# Designing a minibinder against a mycobacterial ATP-binding protein

A histidine stands out at this site as its only aromatic residue. It sits on a strand of the target, an ATP-binding protein from Mycobacterium, and shares the surface with small and aliphatic residues, a few charges and a proline-containing loop. Everything said here about structures and binding comes from computational prediction, not from measurement.

Target sequence, possibly a single domain of the protein: MTAVSHSHTPTTSLRRVGLADPLTAAGLRHDLGYWLQRVVTPPISATRYADILCSVNEALANCAEHAYDKQPVPGAITLQATYDADRHTVRVCVADHGAWRPPVSDGDDLRGRGLALMQALADRCTVERHPEGTMICLDYDTSPD

Starting binder, 79 residues: LEELREFASENYSPEDRERIEKILEAIEKSPLYKEVEEAFEENAEKFAFAIVKFAQKYPEFGNVEDVSLLLDLYNRLRD

The binder meets the target mainly through its helices 4 and 5. Each design is built on the reference, the best design up to that point, and compared with it.

## Around the target's His97, and away from the interface

Phe49, on the binder's helix 4, rests against the target's His97. What happens if it changes to Val?

Prediction: A large gain, and this design becomes the reference. Val49 still packs against His97, so the contacts alone do not explain the difference. Possibly the bulky ring crowds this spot, and a compact side chain lets the helix settle better.

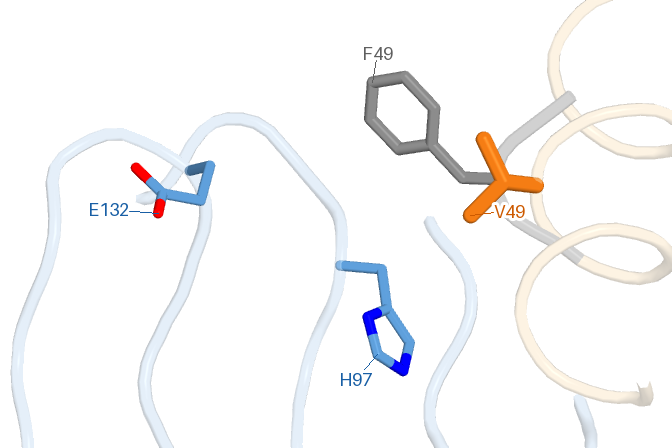
Phe49 to Val beside the target's His97 and Glu132, with the old side chain gray, the new one orange and target residues blue. Here and below, any dashes link polar atoms that lie close in one sampled model; a bond that most other predictions lack is treated as absent in the text.

Asp16, on the binder's helix 2, has no lasting contact with the target. How does Asp16 to Glu fare?

Prediction: It ranks about level with the reference and is not kept. Glu16 keeps the same charge and also stays clear of the target. Elsewhere, the binder's Glu45 gains a hydrogen bond to the target's His97 and stops packing against Thr78.

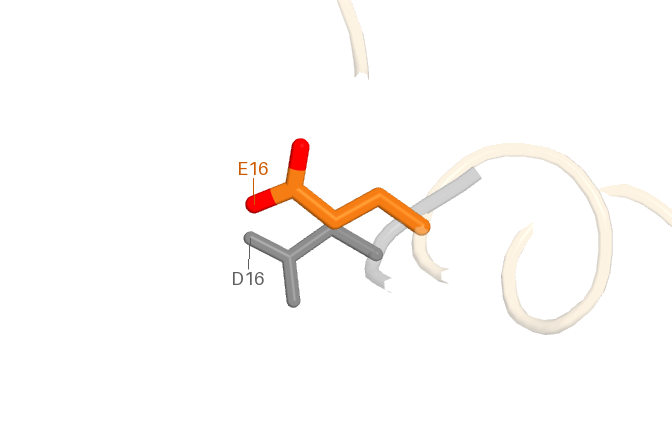
Asp16 to Glu, with no target residue near enough to be drawn.

## Helix 5 and its neighbors on helix 4

The binder's Glu45 lies against the target's Thr78 and His97 and here forms a salt bridge with Arg15. Its Leu71 covers the target's Gly18 and Leu19, while its Asn75 touches Arg16 and Val17 and hydrogen-bonds to the Val17 backbone. What comes of combining Glu45 to His, Leu71 to Met and Asn75 to Tyr?

Prediction: The design scores far below the reference and is dropped. It has no reliable binding pose. Losing the acid or the backbone hydrogen bond could matter, but the changes cannot be judged separately.

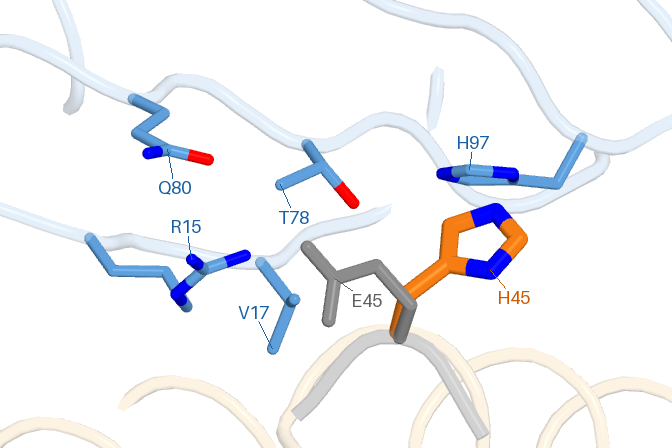
Glu45 to His, laid onto the earlier design's pose, near the target's Arg15, Thr78 and His97.

What about Leu71 to Gln alone, at the binder position covering the target's Gly18 and Leu19?

Prediction: A large loss, with no dependable pose, so Leu71 stays. Gln is similar in size but ends in a polar amide, which probably suits this nonpolar patch poorly.

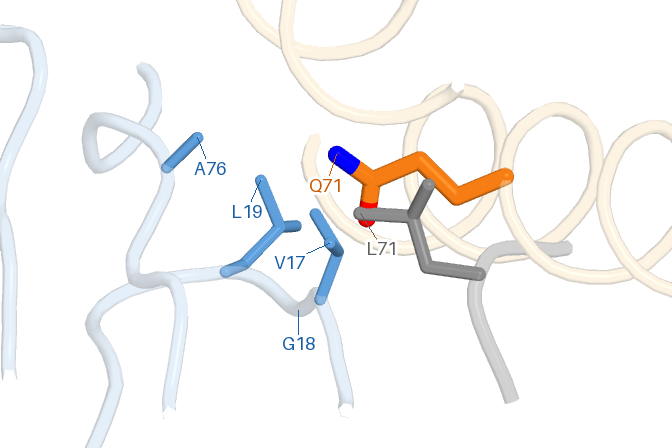
Leu71 to Gln near the target's Val17, Gly18, Leu19 and Ala76.

The binder's Ser68 only grazes the target's Leu19, Asp21 and Thr24, and its Arg17 and Arg78 make no steady contact. How do Arg17 to Ala, Ser68 to Arg and Arg78 to Asn perform together?

Prediction: Computed binding goes up, and all three changes enter the reference. Arg68 lays its long chain against the target's Leu19 and Leu23, forms a salt bridge with Asp21 and hydrogen-bonds to Thr24. Ala17 and Asn78 remain out of contact. Arg68 is a plausible source of the gain, although no design tests it alone.

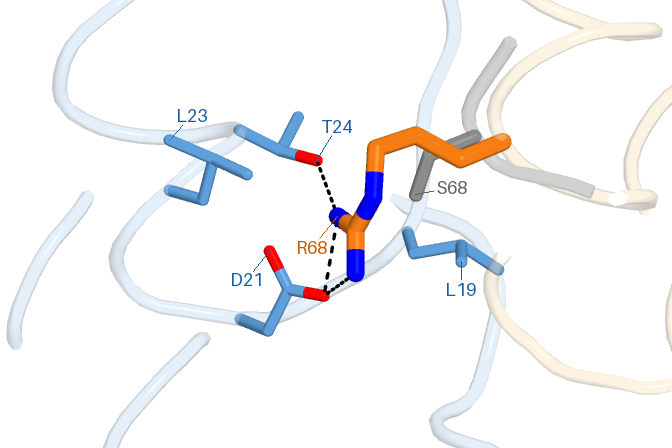
Ser68 to Arg among the target's Leu19, Asp21, Leu23 and Thr24.

The binder's Val52 sits on the target's Gly75 and Ala76, its Arg68 engages Leu19, Asp21, Leu23 and Thr24, and its terminal Asp79 pairs with Arg16. What follows from Val52 to Ile, Arg68 to Trp and Asp79 to Glu?

Prediction: This design ranks far worse and is discarded, having no well-defined placement on the target. Trp cannot form a salt bridge, and Ile may crowd a close fit, but neither can be singled out.

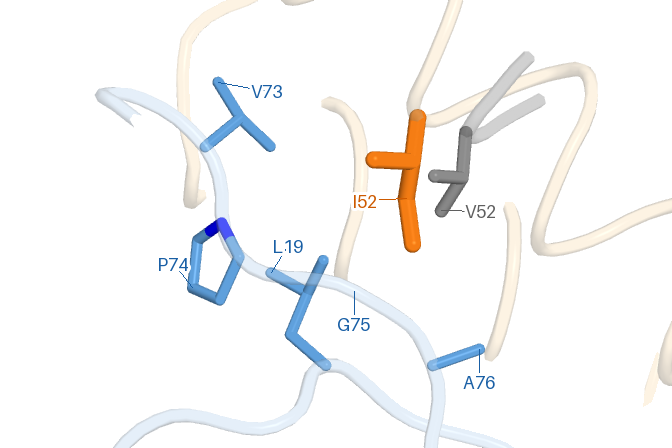
Val52 to Ile beside the target's Val73, Pro74, Gly75 and Ala76.

The binder's Leu71 still lies over the target's Gly18 and Leu19. What does Leu71 to Phe do?

Prediction: It scores above the reference and takes its place. Phe71 keeps those contacts and extends to the target's Val17. Glycine has no side chain, so it leaves a flat opening on the strand that a nonpolar ring probably covers more fully than Leu does.

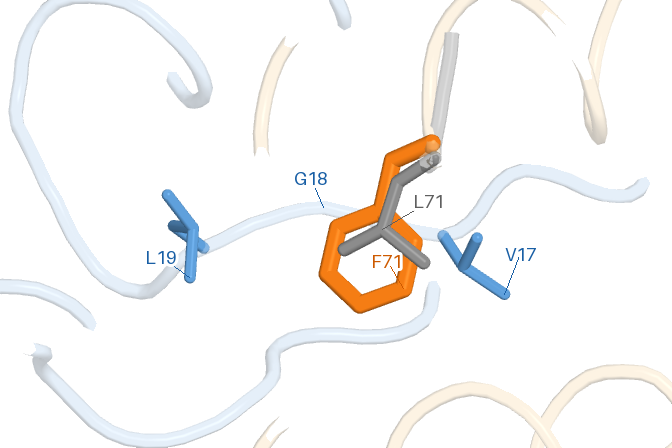
Leu71 to Phe over the target's Val17, Gly18 and Leu19.

In the binder, Val52 meets the target's Gly75 and Ala76, Val64 meets Val73, and Phe71 spans Val17 to Leu19. What is the effect of Val52 to Thr, Val64 to Ile and Phe71 to Tyr?

Prediction: Computed binding goes down sharply, and the reference stands. Ile64 adds the target's Pro72 and Pro74, and Tyr71 adds Ala76, but Thr52 only brushes the surface. The binder also loses Glu45's hydrogen bond to His97 and Ala48's packing on Val17. New hydroxyl groups in a nonpolar region may be costly, though the changes are not separated.

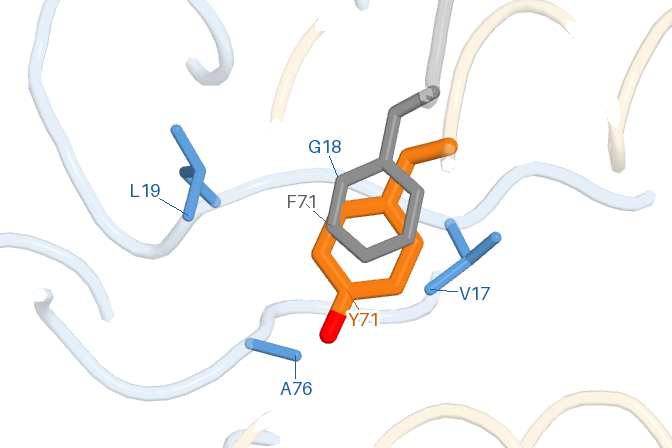
Phe71 to Tyr near the target's Val17, Gly18, Leu19 and Ala76.

## Polar contacts with the target's strands

The binder's Glu45 packs against the target's Thr78 and His97 and hydrogen-bonds to His97. How does Glu45 to Asn compare?

Prediction: It ranks worse and is not adopted. Asn45 hydrogen-bonds to Thr78 but lets go of His97. The missing negative charge may be part of the cost.

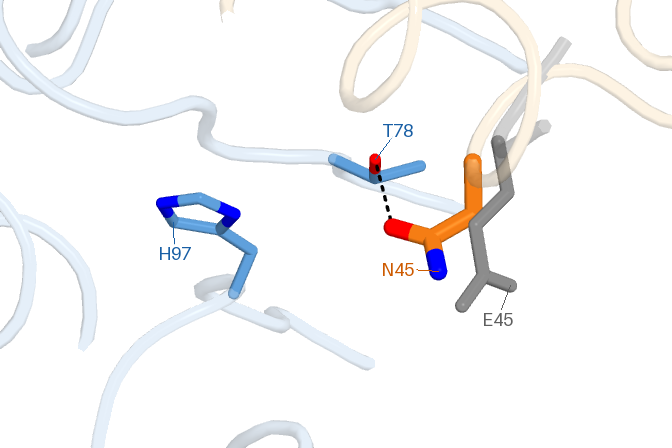
Glu45 to Asn beside the target's Thr78 and His97.

The binder's Asn75 leans on the target's Arg16 and hydrogen-bonds to the backbone of Val17. What results from Asn75 to Ile?

Prediction: A large loss, with no trustworthy pose, so Asn75 is retained. An exposed strand edge offers backbone groups that an amide can pair with. Ile cannot do this, which probably leaves the edge covered but without a partner.

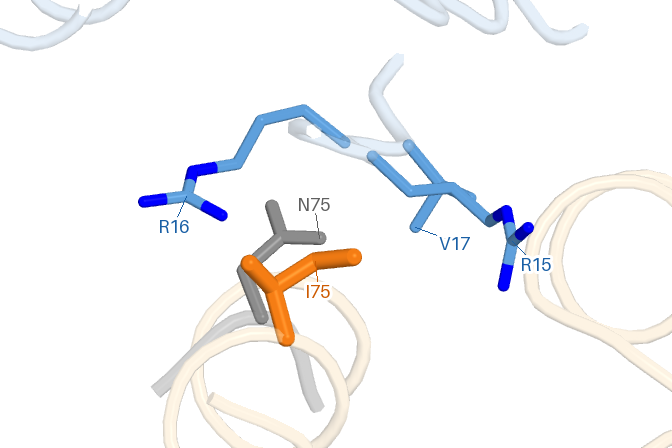
Asn75 to Ile, laid onto the earlier design's pose, near the target's Arg15, Arg16 and Val17.

And Asn75 to Val, at the same binder position facing the target's Arg16 and Val17?

Prediction: This too scores far below the reference, lacks a settled pose and is set aside. Val is close to Asn in size, so the lost hydrogen bond is a likelier cause than bulk. Both Val and Ile also branch near the backbone, which may fit this helical position poorly.

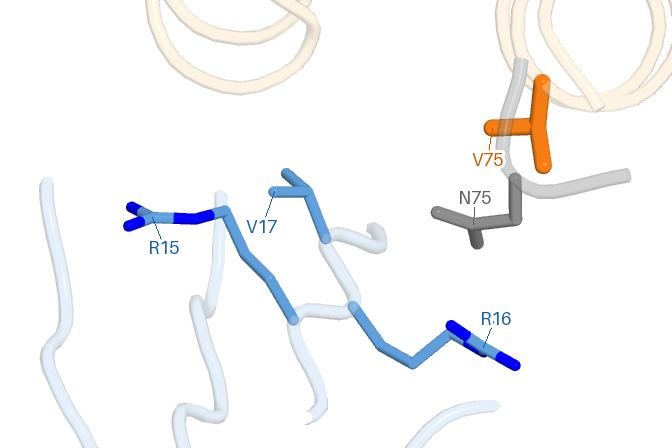
Asn75 to Val near the target's Arg15, Arg16 and Val17.

Returning to the binder's Glu45, which contacts the target's Thr78 and His97, what does Glu45 to Leu bring?

Prediction: Computed binding goes down, so Glu45 remains. Leu45 packs against both residues but has neither a charge nor a hydrogen bond. Filling the space appears to be insufficient here.

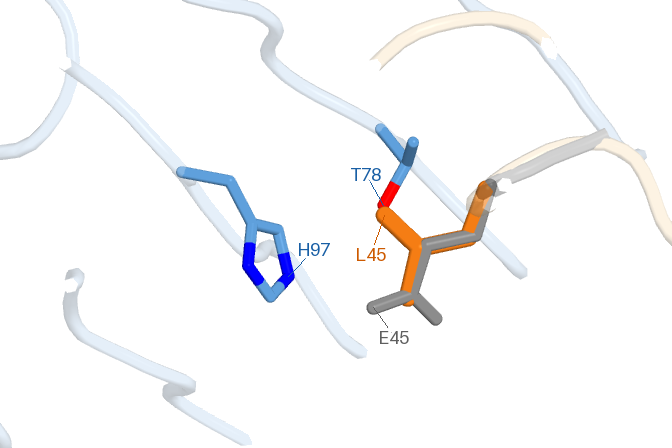
Glu45 to Leu against the target's Thr78 and His97.

## Across the binding face

The binder's Ala44 touches the target's Arg15, its Val64 touches Val73, and its Asn75 holds the Val17 backbone beside Arg16. How do Ala44 to Tyr, Val64 to Ile and Asn75 to His turn out?

Prediction: The design ranks far worse and is rejected, and its position on the target is uncertain. Replacing Asn75 could be enough, given the single changes there, but the large Tyr44 or the longer Ile64 may contribute.

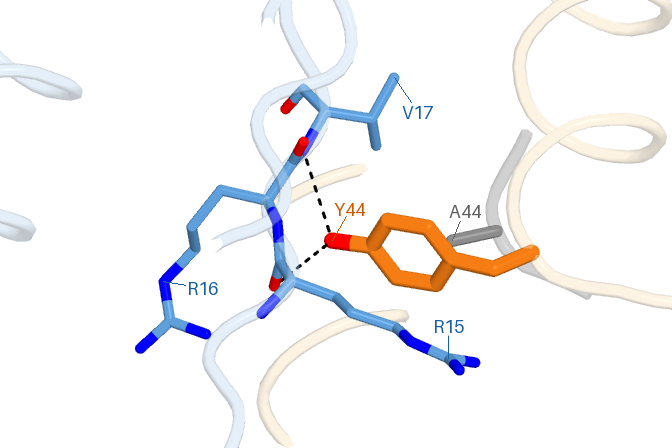
Ala44 to Tyr near the target's Arg15, Arg16 and Val17.

The binder's Gln56 packs against the target's Val73 and hydrogen-bonds to its backbone, and its loop residue Gly62 just skims Val73. Its Arg68 engages the target's Leu19, Asp21, Leu23 and Thr24. What happens with Gln56 to Leu, Gly62 to Met and Arg68 to Tyr?

Prediction: A large loss, and none of these changes is carried forward. Leu56 touches Pro72 and Val73 without the backbone bond, and Met62 finds no stable partner. Tyr68 keeps Leu19 and hydrogen-bonds to Asp21, but gives up the salt bridge, Leu23 and Thr24. The lost polar interactions are a reasonable explanation, though each change's share is unknown.

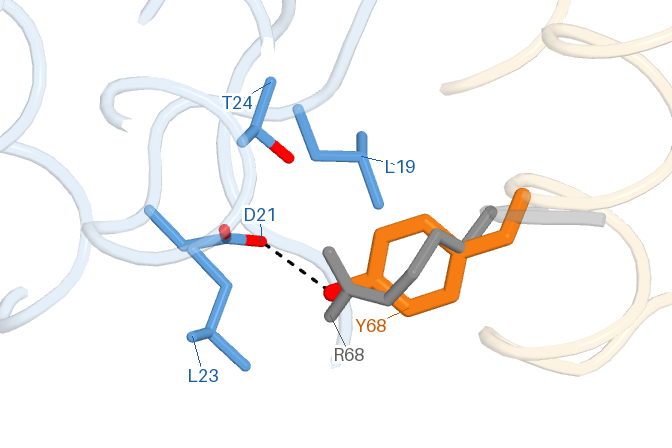
Arg68 to Tyr among the target's Leu19, Asp21, Leu23 and Thr24.

## Helix 4 and the adjoining helix 3

What does Glu45 to Arg do, reversing the binder's charge beside the target's Thr78 and His97?

Prediction: It scores below the reference and is left behind. Arg45 still touches and hydrogen-bonds to His97, but loses Thr78. A hydrogen bond to His97 is evidently no guarantee, and a positive charge may be unwelcome near the target's Arg15.

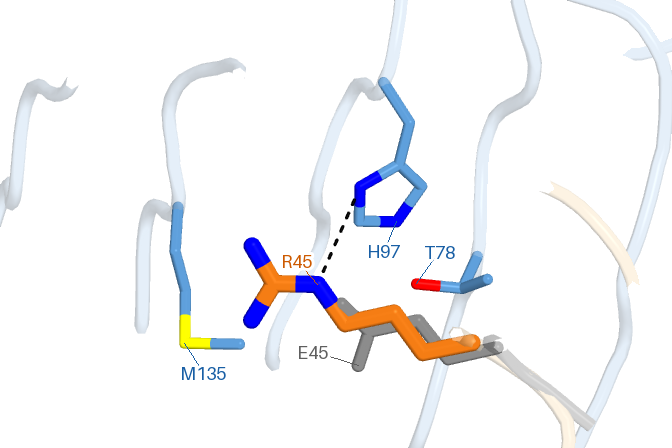
Glu45 to Arg near the target's Thr78, His97 and Met135.

How about Glu45 to Asp, which shortens the binder's side chain at the same Thr78 and His97 contact?

Prediction: Computed binding is essentially unchanged, and the reference keeps Glu45. Asp45 packs against and hydrogen-bonds to both target residues. Since Asp holds level while the similarly shaped Asn ranks worse, negative charge seems to matter more than length.

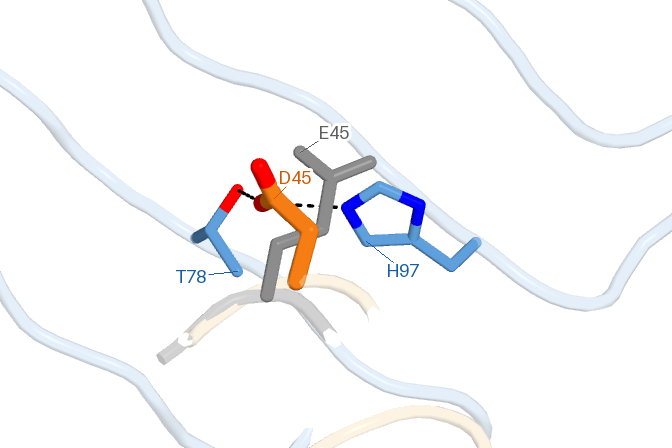
Glu45 to Asp beside the target's Thr78 and His97.

The binder's Ala55 sits against the target's Val73. What is the result of Ala55 to Trp?

Prediction: It ranks worse, so Ala55 stays. Trp55 reaches the target's Leu19 and Pro74 as well as Val73. However, the binder loses the hydrogen bonds from Gln56 to the Val73 backbone and from Glu45 to His97, along with Val64's packing on Val73. The large ring probably displaces its neighbors.

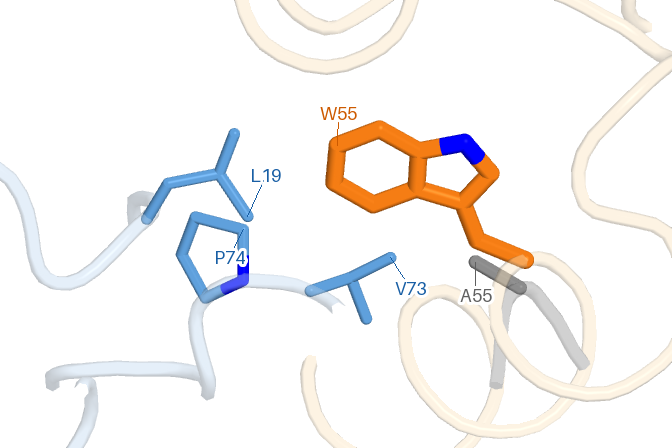
Ala55 to Trp against the target's Leu19, Val73 and Pro74.

Phe40, on the binder's helix 3, makes no consistent contact with the target. How does Phe40 to Tyr rank?

Prediction: There is no clear gain or loss, and the change is not kept. Tyr40 also stays off the target. The hydrogen bond from the binder's Glu45 to the target's His97 disappears, again suggesting that this bond alone does not decide the outcome.

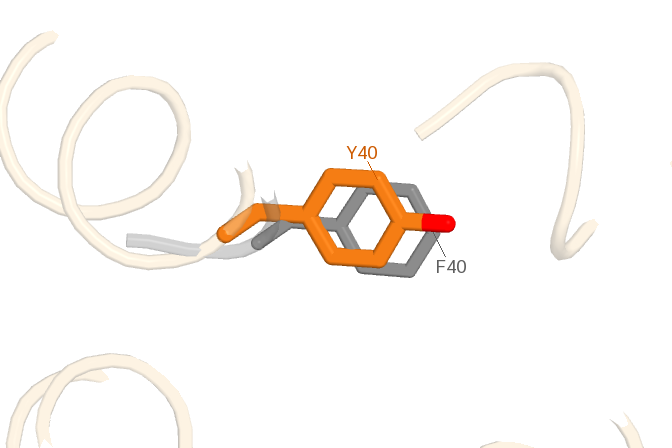
Phe40 to Tyr, with no target residue close enough to be drawn.

## The whole interface

The best design carries Arg17 to Ala, Phe49 to Val, Ser68 to Arg, Leu71 to Phe and Arg78 to Asn. It ranks far above the starting binder, and its interface is predicted with confidence.

Final binder: LEELREFASENYSPEDAERIEKILEAIEKSPLYKEVEEAFEENAEKFAVAIVKFAQKYPEFGNVEDVRLLFDLYNRLND

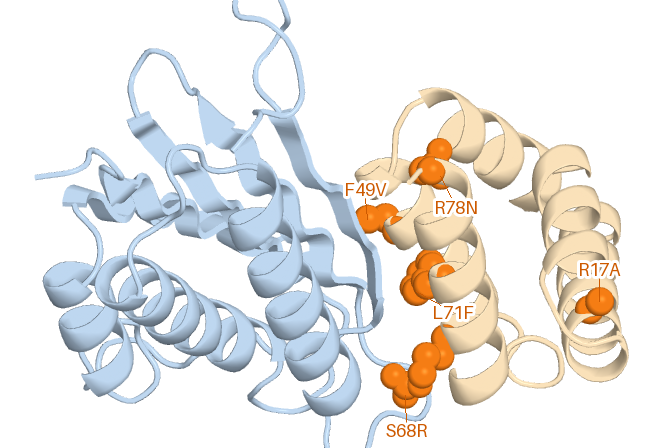
The final complex, with the target pale blue, the binder pale orange and side chains that differ from the start as orange spheres.

The predictions favor a nonpolar center with polar contacts around it. At binder position 71, Phe does best among the residues tried over the target's Val17, Gly18 and Leu19. At position 49, compact Val is much preferred to Phe against His97. The binder's small Ala44, Ala48, Val52, Ala55, Val64 and Val67, together with Tyr74, complete the packing, though most are not tested individually.

Around that center, the predictions favor Asn at binder position 75 for the target's Val17 backbone, and Glu or Asp at position 45 beside Thr78 and His97. With less direct evidence, they support the binder's Arg68 at the target's Asp21, Gln56 at the Val73 backbone and Asp79 at Arg16.

They argue against polar Gln at binder position 71, branched nonpolar residues at 75, neutral or positive side chains at 45, and large rings at 49 or 55. Extra contact is not predicted to help when it comes at the expense of the existing fit.